Q: The target is a NUMOD4 domain-containing protein: MDVGMIWIQITEYPNYAVSEDGEVKNISRGRLLTPHIDRDGYVIYTLYNKGKPKKLKAHRLVAQYHLDLPDNWENLPVNHKDGDKQNNHKSNVEWSTILENNRHARINGLTTDALTVEQVWEIRSLLIQGRSNTEIAKIYKVDQSTISNIKTGRTWNYV

The starting minibinder is: SKYKKRIDILKPIAKQIKELAKSTEPEIQKNAARYMLLFIRRSRKLYEELDEIKNEEEREALLQMKKELVEAFKKVWANFLKRLKEEEENQ

The two are predicted to dock like this:
Amino acid sequence: MDVGMIWIQITEYPNYAVSEDGEVKNISRGRLLTPHIDRDGYVIYTLYNKGKPKKLKAHRLVAQYHLDLPDNWENLPVNHKDGDKQNNHKSNVEWSTILENNRHARINGLTTDALTVEQVWEIRSLLIQGRSNTEIAKIYKVDQSTISNIKTGRTWNYV
Amino acid sequence: SKYKKRIDILKPIAKQIKELAKSTEPEIQKNAARYMLLFIRRSRKLYEELDEIKNEEEREALLQMKKELVEAFKKVWANFLKRLKEEEENQ
Repeated sequence: MDVGMIWIQITEYPNYAVSEDGEVKNISRGRLLTPHIDRDGYVIYTLYNKGKPKKLKAHRLVAQYHLDLPDNWENLPVNHKDGDKQNNHKSNVEWSTILENNRHARINGLTTDALTVEQVWEIRSLLIQGRSNTEIAKIYKVDQSTISNIKTGRTWNYV
Repeated sequence: SKYKKRIDILKPIAKQIKELAKSTEPEIQKNAARYMLLFIRRSRKLYEELDEIKNEEEREALLQMKKELVEAFKKVWANFLKRLKEEEENQ
């Protein structure tokens, strides 16, 4: 029954709302939009504001509007817990917070590899200028592997 | 407003970064990185105060400037990574 479904207006596209299960509707017309599946299997909606279209991924809309927002959420991946990229119900999507769980386990050890988006761009700028991994790691008080992972794209590849 | 001068100081730095980022030459890209680091450090407090800027045009200019620089510098970063992979393969 759709009557009890929670719909949240999409801020930058105010004539649209996203549901807990990843559906999008046009509010003024009361119509569900038909999604598109991209080549990677993600559910995509094309939304309009003042005639300008934008393609938005359903799982990210669900995470943004129906889950708690972590710090730095704009740069975090959204995962499908069961691996089904078409199952965008809020119970199946999650912000990627594996590093946050490891940080809690390390609190008494005073170990943290958390960086801000700004610091990642500073590190990339220093790397392009030729500064060594060891020197940069010292400046930002992180493990040398943190810098190496930025270089390989294992971390922060969405920024 | 009091933010206008701070924004105006950043504009030529941002313009220089965007221009330099068009090149794939390593030395030019290193120079783009120097300007990018300067931009980040000079603009830090202004972006921390973004919500306090009442003038809509000034706030939008800062948001657009950051968006454009990130998009431009992603190309510089991708080119740097490609060079690193090529250097590893030739060693």

A: Every structure and outcome here is a computed prediction, plausible but unconfirmed by measurement.

Q: The first design combines Q29M and F73Q. Binder Gln29, in helix 2, grazes target Ile128, while Phe73, in helix 3, rests against target Trp121 and Ile128. Should the pair go into affinity maturation?

A: Yes; it seems to boost predicted binding, and this becomes the current lead. Met29 still grazes Ile128, and Gln73 keeps only Trp121. The binder shifts, bringing its Trp77 against target Trp121 and its Leu84 against target Lys151, while some other helix 3 contacts lapse. The new seating may help, but neither replacement can be credited alone.

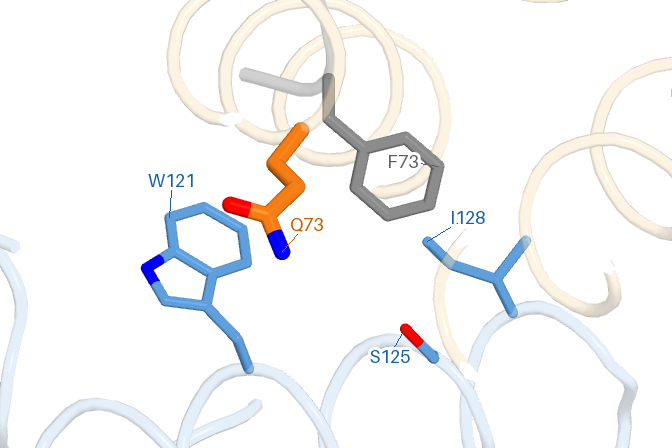
F73Q with target Trp121, Ser125 and Ile128, showing the old side chain in gray, the new in orange and target residues in blue. Only one of the repeated predictions is pictured each time, with dashes for its possible hydrogen bonds; the text follows the consensus of the predictions, so the two can differ.

Q: Next come R44H and W77D. Binder Arg44, in helix 2, forms salt bridges with target Glu118 and Glu122. Trp77, in helix 3, lies against target Trp121, Arg124, Leu127, Ile128 and Lys151. Is the effect on affinity positive, negative or null?

A: Strongly negative, by prediction. No reliable binding arrangement emerges. Losing either the charge pairing or the large aromatic surface could be responsible.

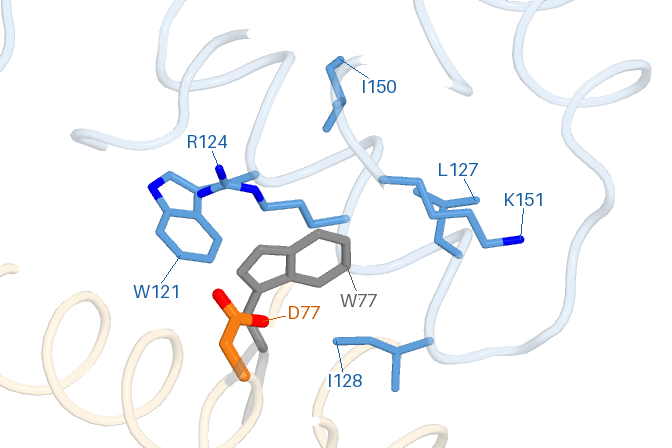
W77D, overlaid on the earlier pose, with target Trp121, Arg124, Leu127, Ile128, Ile150 and Lys151.

Q: Binder Arg42, in helix 2, has no lasting contact with the target. Is the R42V design going to bind worse?

A: No, it is predicted to bind better, and R42V joins the current lead. The binder repositions, but Val42 makes no consistent contact either, so the contacts don't explain the gain.

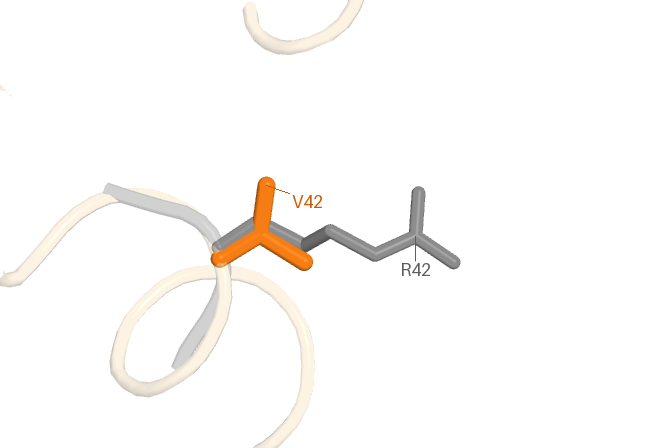
R42V, with no target residue near enough to draw.

Q: Binder Lys30, in helix 2, leans on target Gln129. Relative to the current lead, would K30L be expected to raise or lower binding?

A: Lower it, most likely, and by a lot. Leu30 still meets Gln129. Leucine may suit this polar neighbor poorly, though the contacts don't account for so large a loss.

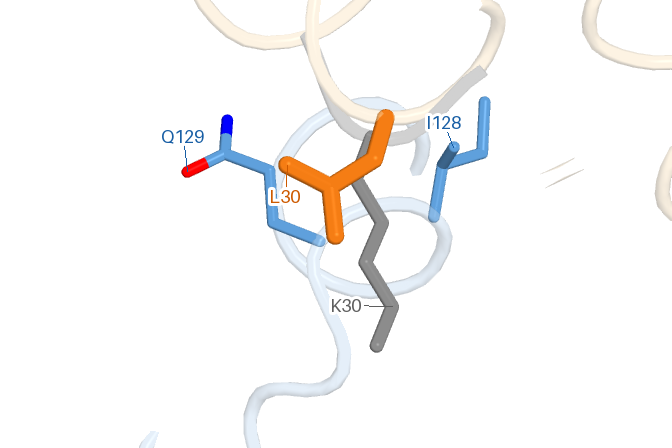
K30L with target Ile128 and Gln129.

Q: In helix 3, binder Gln73 touches target Trp121, and binder Leu84 touches target Lys151. What happens to affinity with Q73W and L84Q?

A: Computed affinity falls sharply. The binder's new Trp73 spreads over target Trp121, Arg124, Ser125 and Ile128, and Gln84 hydrogen-bonds to the Lys151 backbone. Other contacts form too, but binder Lys30 loses its contact with target Gln129, Ala33 its hydrogen bond there, and Lys74 its contact with Trp121. The bulky ring may displace useful interactions, although L84Q could also be at fault.

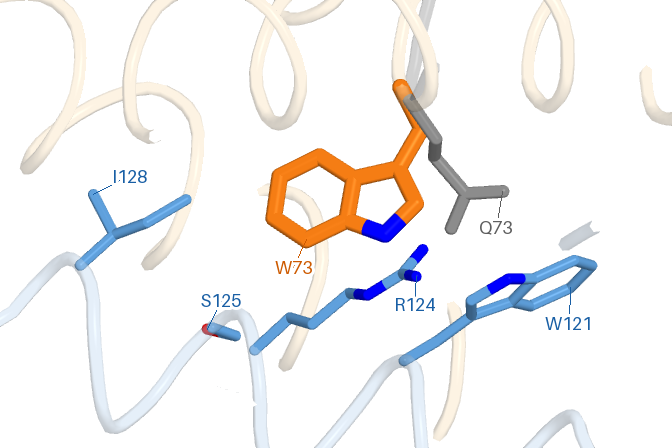
Q73W with target Trp121, Arg124, Ser125 and Ile128.

Q: Binder Ile40, in helix 2, sits against target Glu118, Trp121 and Glu122. Leu81, in helix 3, just brushes target Lys151. Is a design with I40M and L81Q better, worse or the same as the current lead?

A: Better, in the prediction, so both are carried forward. Met40 keeps Trp121 and Glu122, while Gln81 skims target Ile150 through Gly153. Binder Arg6, Leu38 and Arg41 gain contacts with target Leu69, Ile8 and Asp68, respectively. Flexible methionine may ease the fit, or polar glutamine may suit the interface edge.

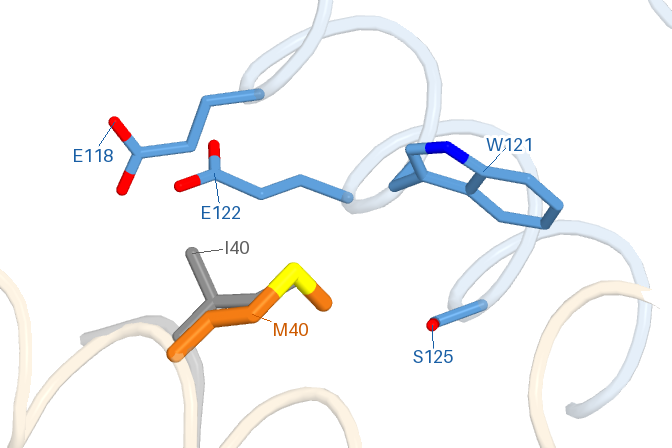
I40M with target Glu118, Trp121, Glu122 and Ser125.

Q: Binder Lys5, in helix 1, lies against the target's Trp73. Should K5E go into affinity maturation?

A: No; it seems to undermine modelled binding. The binder shifts, and Glu5 meets target Leu32, hydrogen-bonding to its backbone. Binder Arg6 loses its hydrogen bonds to the backbone of target Leu69 and Pro70. That target loop carries Asp68 and Asp71, so it may repel an added negative charge.

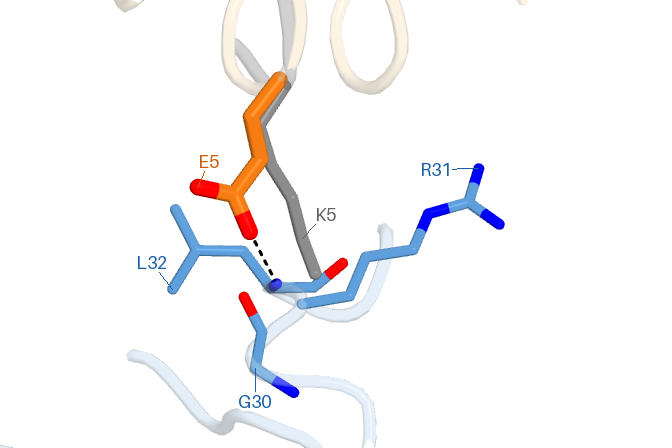
K5E with target Gly30, Arg31 and Leu32.

Q: Binder Trp77 now nestles among target Trp121, Arg124, Leu127, Ile128, Ile150 and Lys151. Is the effect of W77D alone positive, negative or null?

A: Negative, with a large predicted loss and no dependable placement of the binder. A small, charged aspartate presumably cannot fill this largely nonpolar site, and burying it would mean shedding tightly held water.

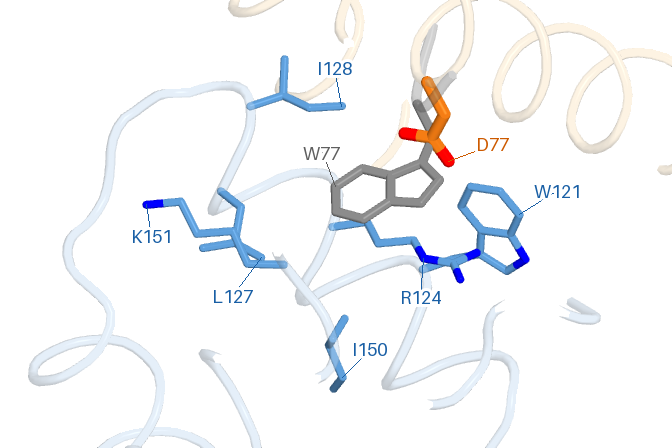
W77D, overlaid on the earlier pose, among target Trp121, Arg124, Leu127, Ile128, Ile150 and Lys151.

Q: Binder Asp8, in helix 1, touches target Thr11. Is the D8E design going to bind worse?

A: No, it is expected to bind about equally, and the current lead stands. Glu8 keeps the charge but has no stable partner, suggesting that the Thr11 contact matters little.

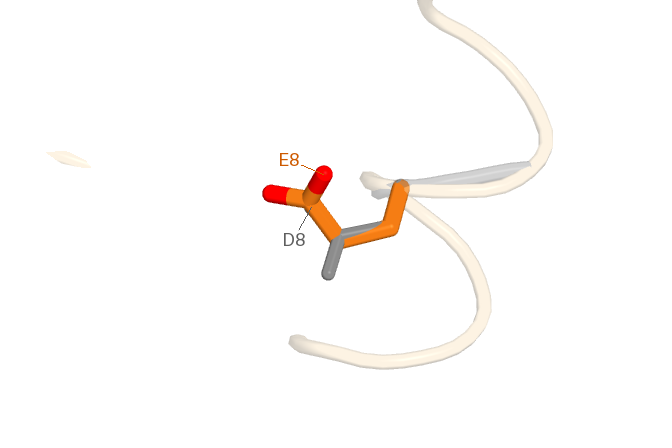
D8E, with no target residue close enough to show.

Q: Now D8H comes with W77D, altering the binder's contacts with target Thr11 and the site around target Leu127 and Ile128. Would they be expected to raise or lower binding?

A: Lower it greatly, most likely. The complex cannot be modelled with confidence. W77D does comparable damage alone, so this says little about His8.

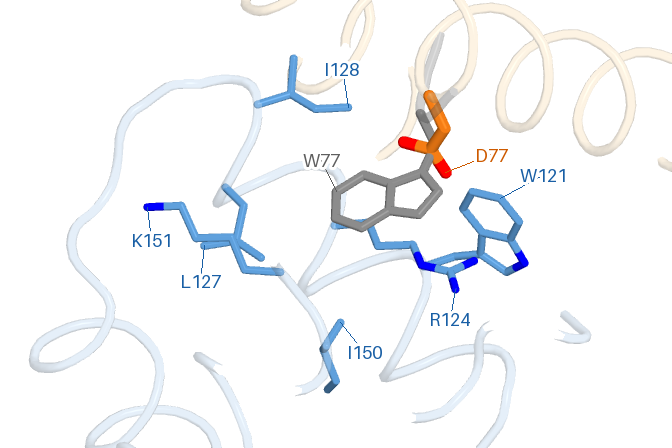
W77D, superimposed on the earlier pose, beside target Trp121, Arg124, Leu127, Ile128, Ile150 and Lys151.

Q: Binder Leu38, in helix 2, presses against target Ile8 and His66. What happens to affinity when L38E is introduced?

A: Predicted affinity falls. Glu38 finds no lasting contact, binder Tyr35 loses target Ile8, and binder Arg6 loses its hydrogen bonds to the target backbone. Leucine probably holds together a hydrophobic cluster that a carboxylate disrupts.

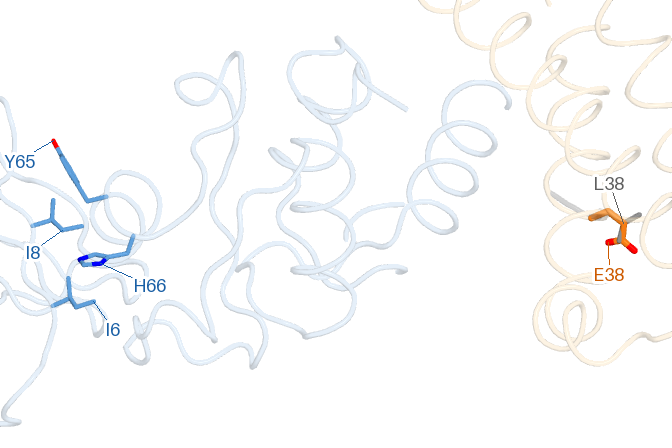
L38E with target Ile6, Ile8, Tyr65 and His66.

Q: K5M with W77D replaces the lysine against target Trp73 and the tryptophan against target Leu127 and its neighbors. Is this better, worse or the same as the current lead?

A: Much worse, as computed. Met5 has no consistent partner, and the binder slides so that its Met29, Lys30 and Ala33 meet target Trp121. Asp77 forms a salt bridge with target Arg124, apparently a poor substitute for the ring's broad packing.

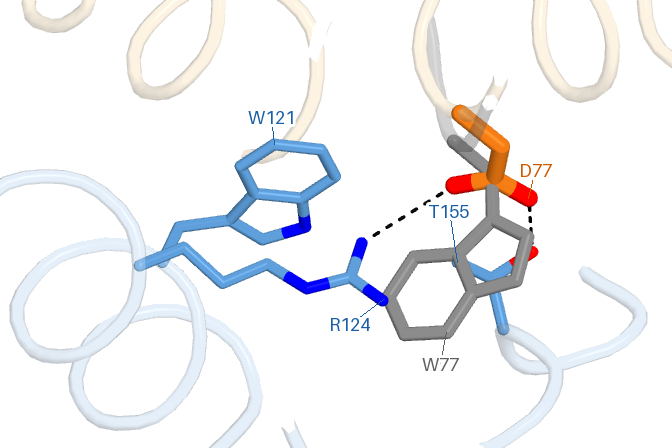
W77D with target Trp121, Arg124 and Thr155.

Q: Binder Gln73 rests on target Trp121, and Gln81 lightly brushes target Ile150 through Gly153. Should Q73H and the reversion Q81L go into affinity maturation?

A: No; they seem to undermine predicted binding severely. His73 touches target Trp121 and Arg124, Leu81 grazes only Lys151, and binder Trp77 loses target Trp121 and Ile150. Disturbing Trp77 may be the cost, but either replacement could cause it.

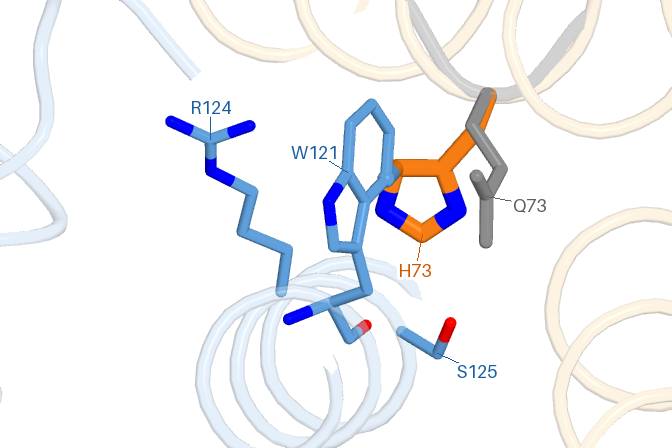
Q73H with target Trp121, Arg124 and Ser125.

Q: Binder Pro12, in helix 1, scarcely reaches target Gln9. Asn31, in helix 2, hydrogen-bonds to the backbone of target Val3. Is the effect of P12Q with N31W positive, negative or null?

A: Negative, the prediction says. Gln12 hydrogen-bonds to the Gln9 backbone, Trp31 lies on target Gly4 and Met5, and binder Lys5 gains hydrogen bonds to target Gln64 and Tyr65. However, the Val3 bond disappears, as do links from binder Arg6, Asp8 and Arg34 to target Pro70, Thr11 and Ile6, respectively. These losses may outweigh the gains.

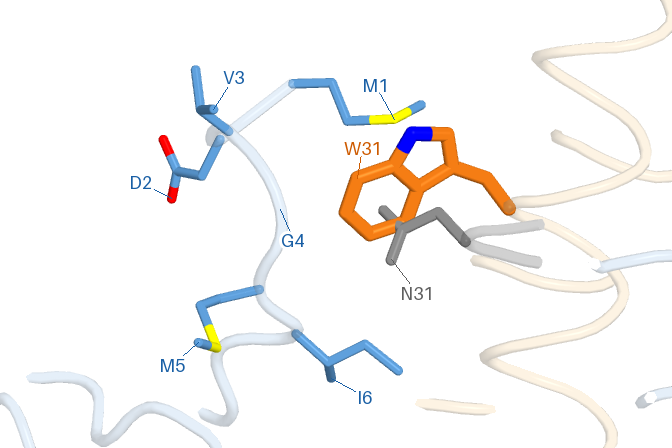
N31W with target Met1 through Ile6.

Q: N31L and Q73H replace the asparagine bonded to target Val3 and the glutamine against target Trp121. Is this design going to bind worse?

A: Yes, it is predicted to. Leu31 only skims target Val3, Gly4 and Ile6. His73 keeps Trp121 and hydrogen-bonds to target Arg124, but binder Arg6 lets go of target Leu69 and Pro70. Both designs replacing Asn31 lose the Val3 bond, which hints at its value, though neither isolates it.

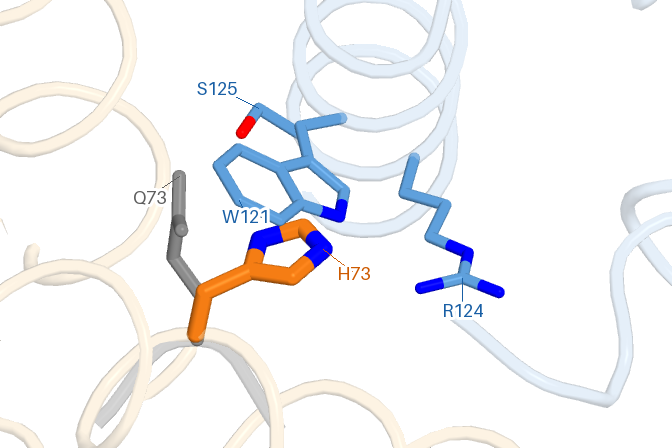
Q73H beside target Trp121, Arg124 and Ser125.

Q: Which design is best overall?

A: The one carrying Q29M, I40M, R42V, F73Q and L81Q. It has a confidently modelled interface and is predicted to bind far better than the start: SKYKKRIDILKPIAKQIKELAKSTEPEIMKNAARYMLLFMRVSRKLYEELDEIKNEEEREALLQMKKELVEAQKKVWANFQKRLKEEEENQ

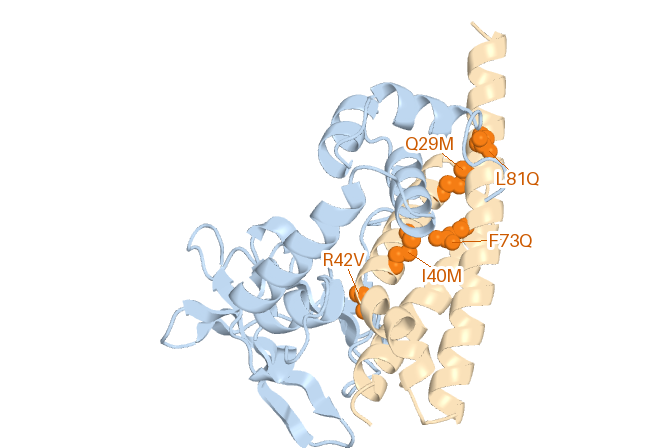
The whole final complex, with the target pale blue, the binder pale orange and side chains that differ from the start as orange spheres.

Q: What does this target want from a binder?

A: Above all, the predictions favor tryptophan at binder position 77, against target Trp121, Leu127, Ile128 and Ile150. They also favor hydrophobic leucine at 38, facing target Ile8, and lysines at 5 and 30. Less certainly, since the evidence comes from paired replacements, they favor hydrogen-bonding Asn31, positive Arg44 opposite target Glu118 and Glu122, flexible Met40, polar Gln81, and glutamine over a ring at 73. Valine is preferred to arginine at 42, and position 8 accepts either acidic residue.

They argue against negative charge at binder positions 5, 38 and 77, and against leucine at 30. Several weaker designs also lose hydrogen bonds from binder Arg6 to the target's Leu69 and Pro70 loop, so the predictions favor preserving that grip over trading it for new contacts.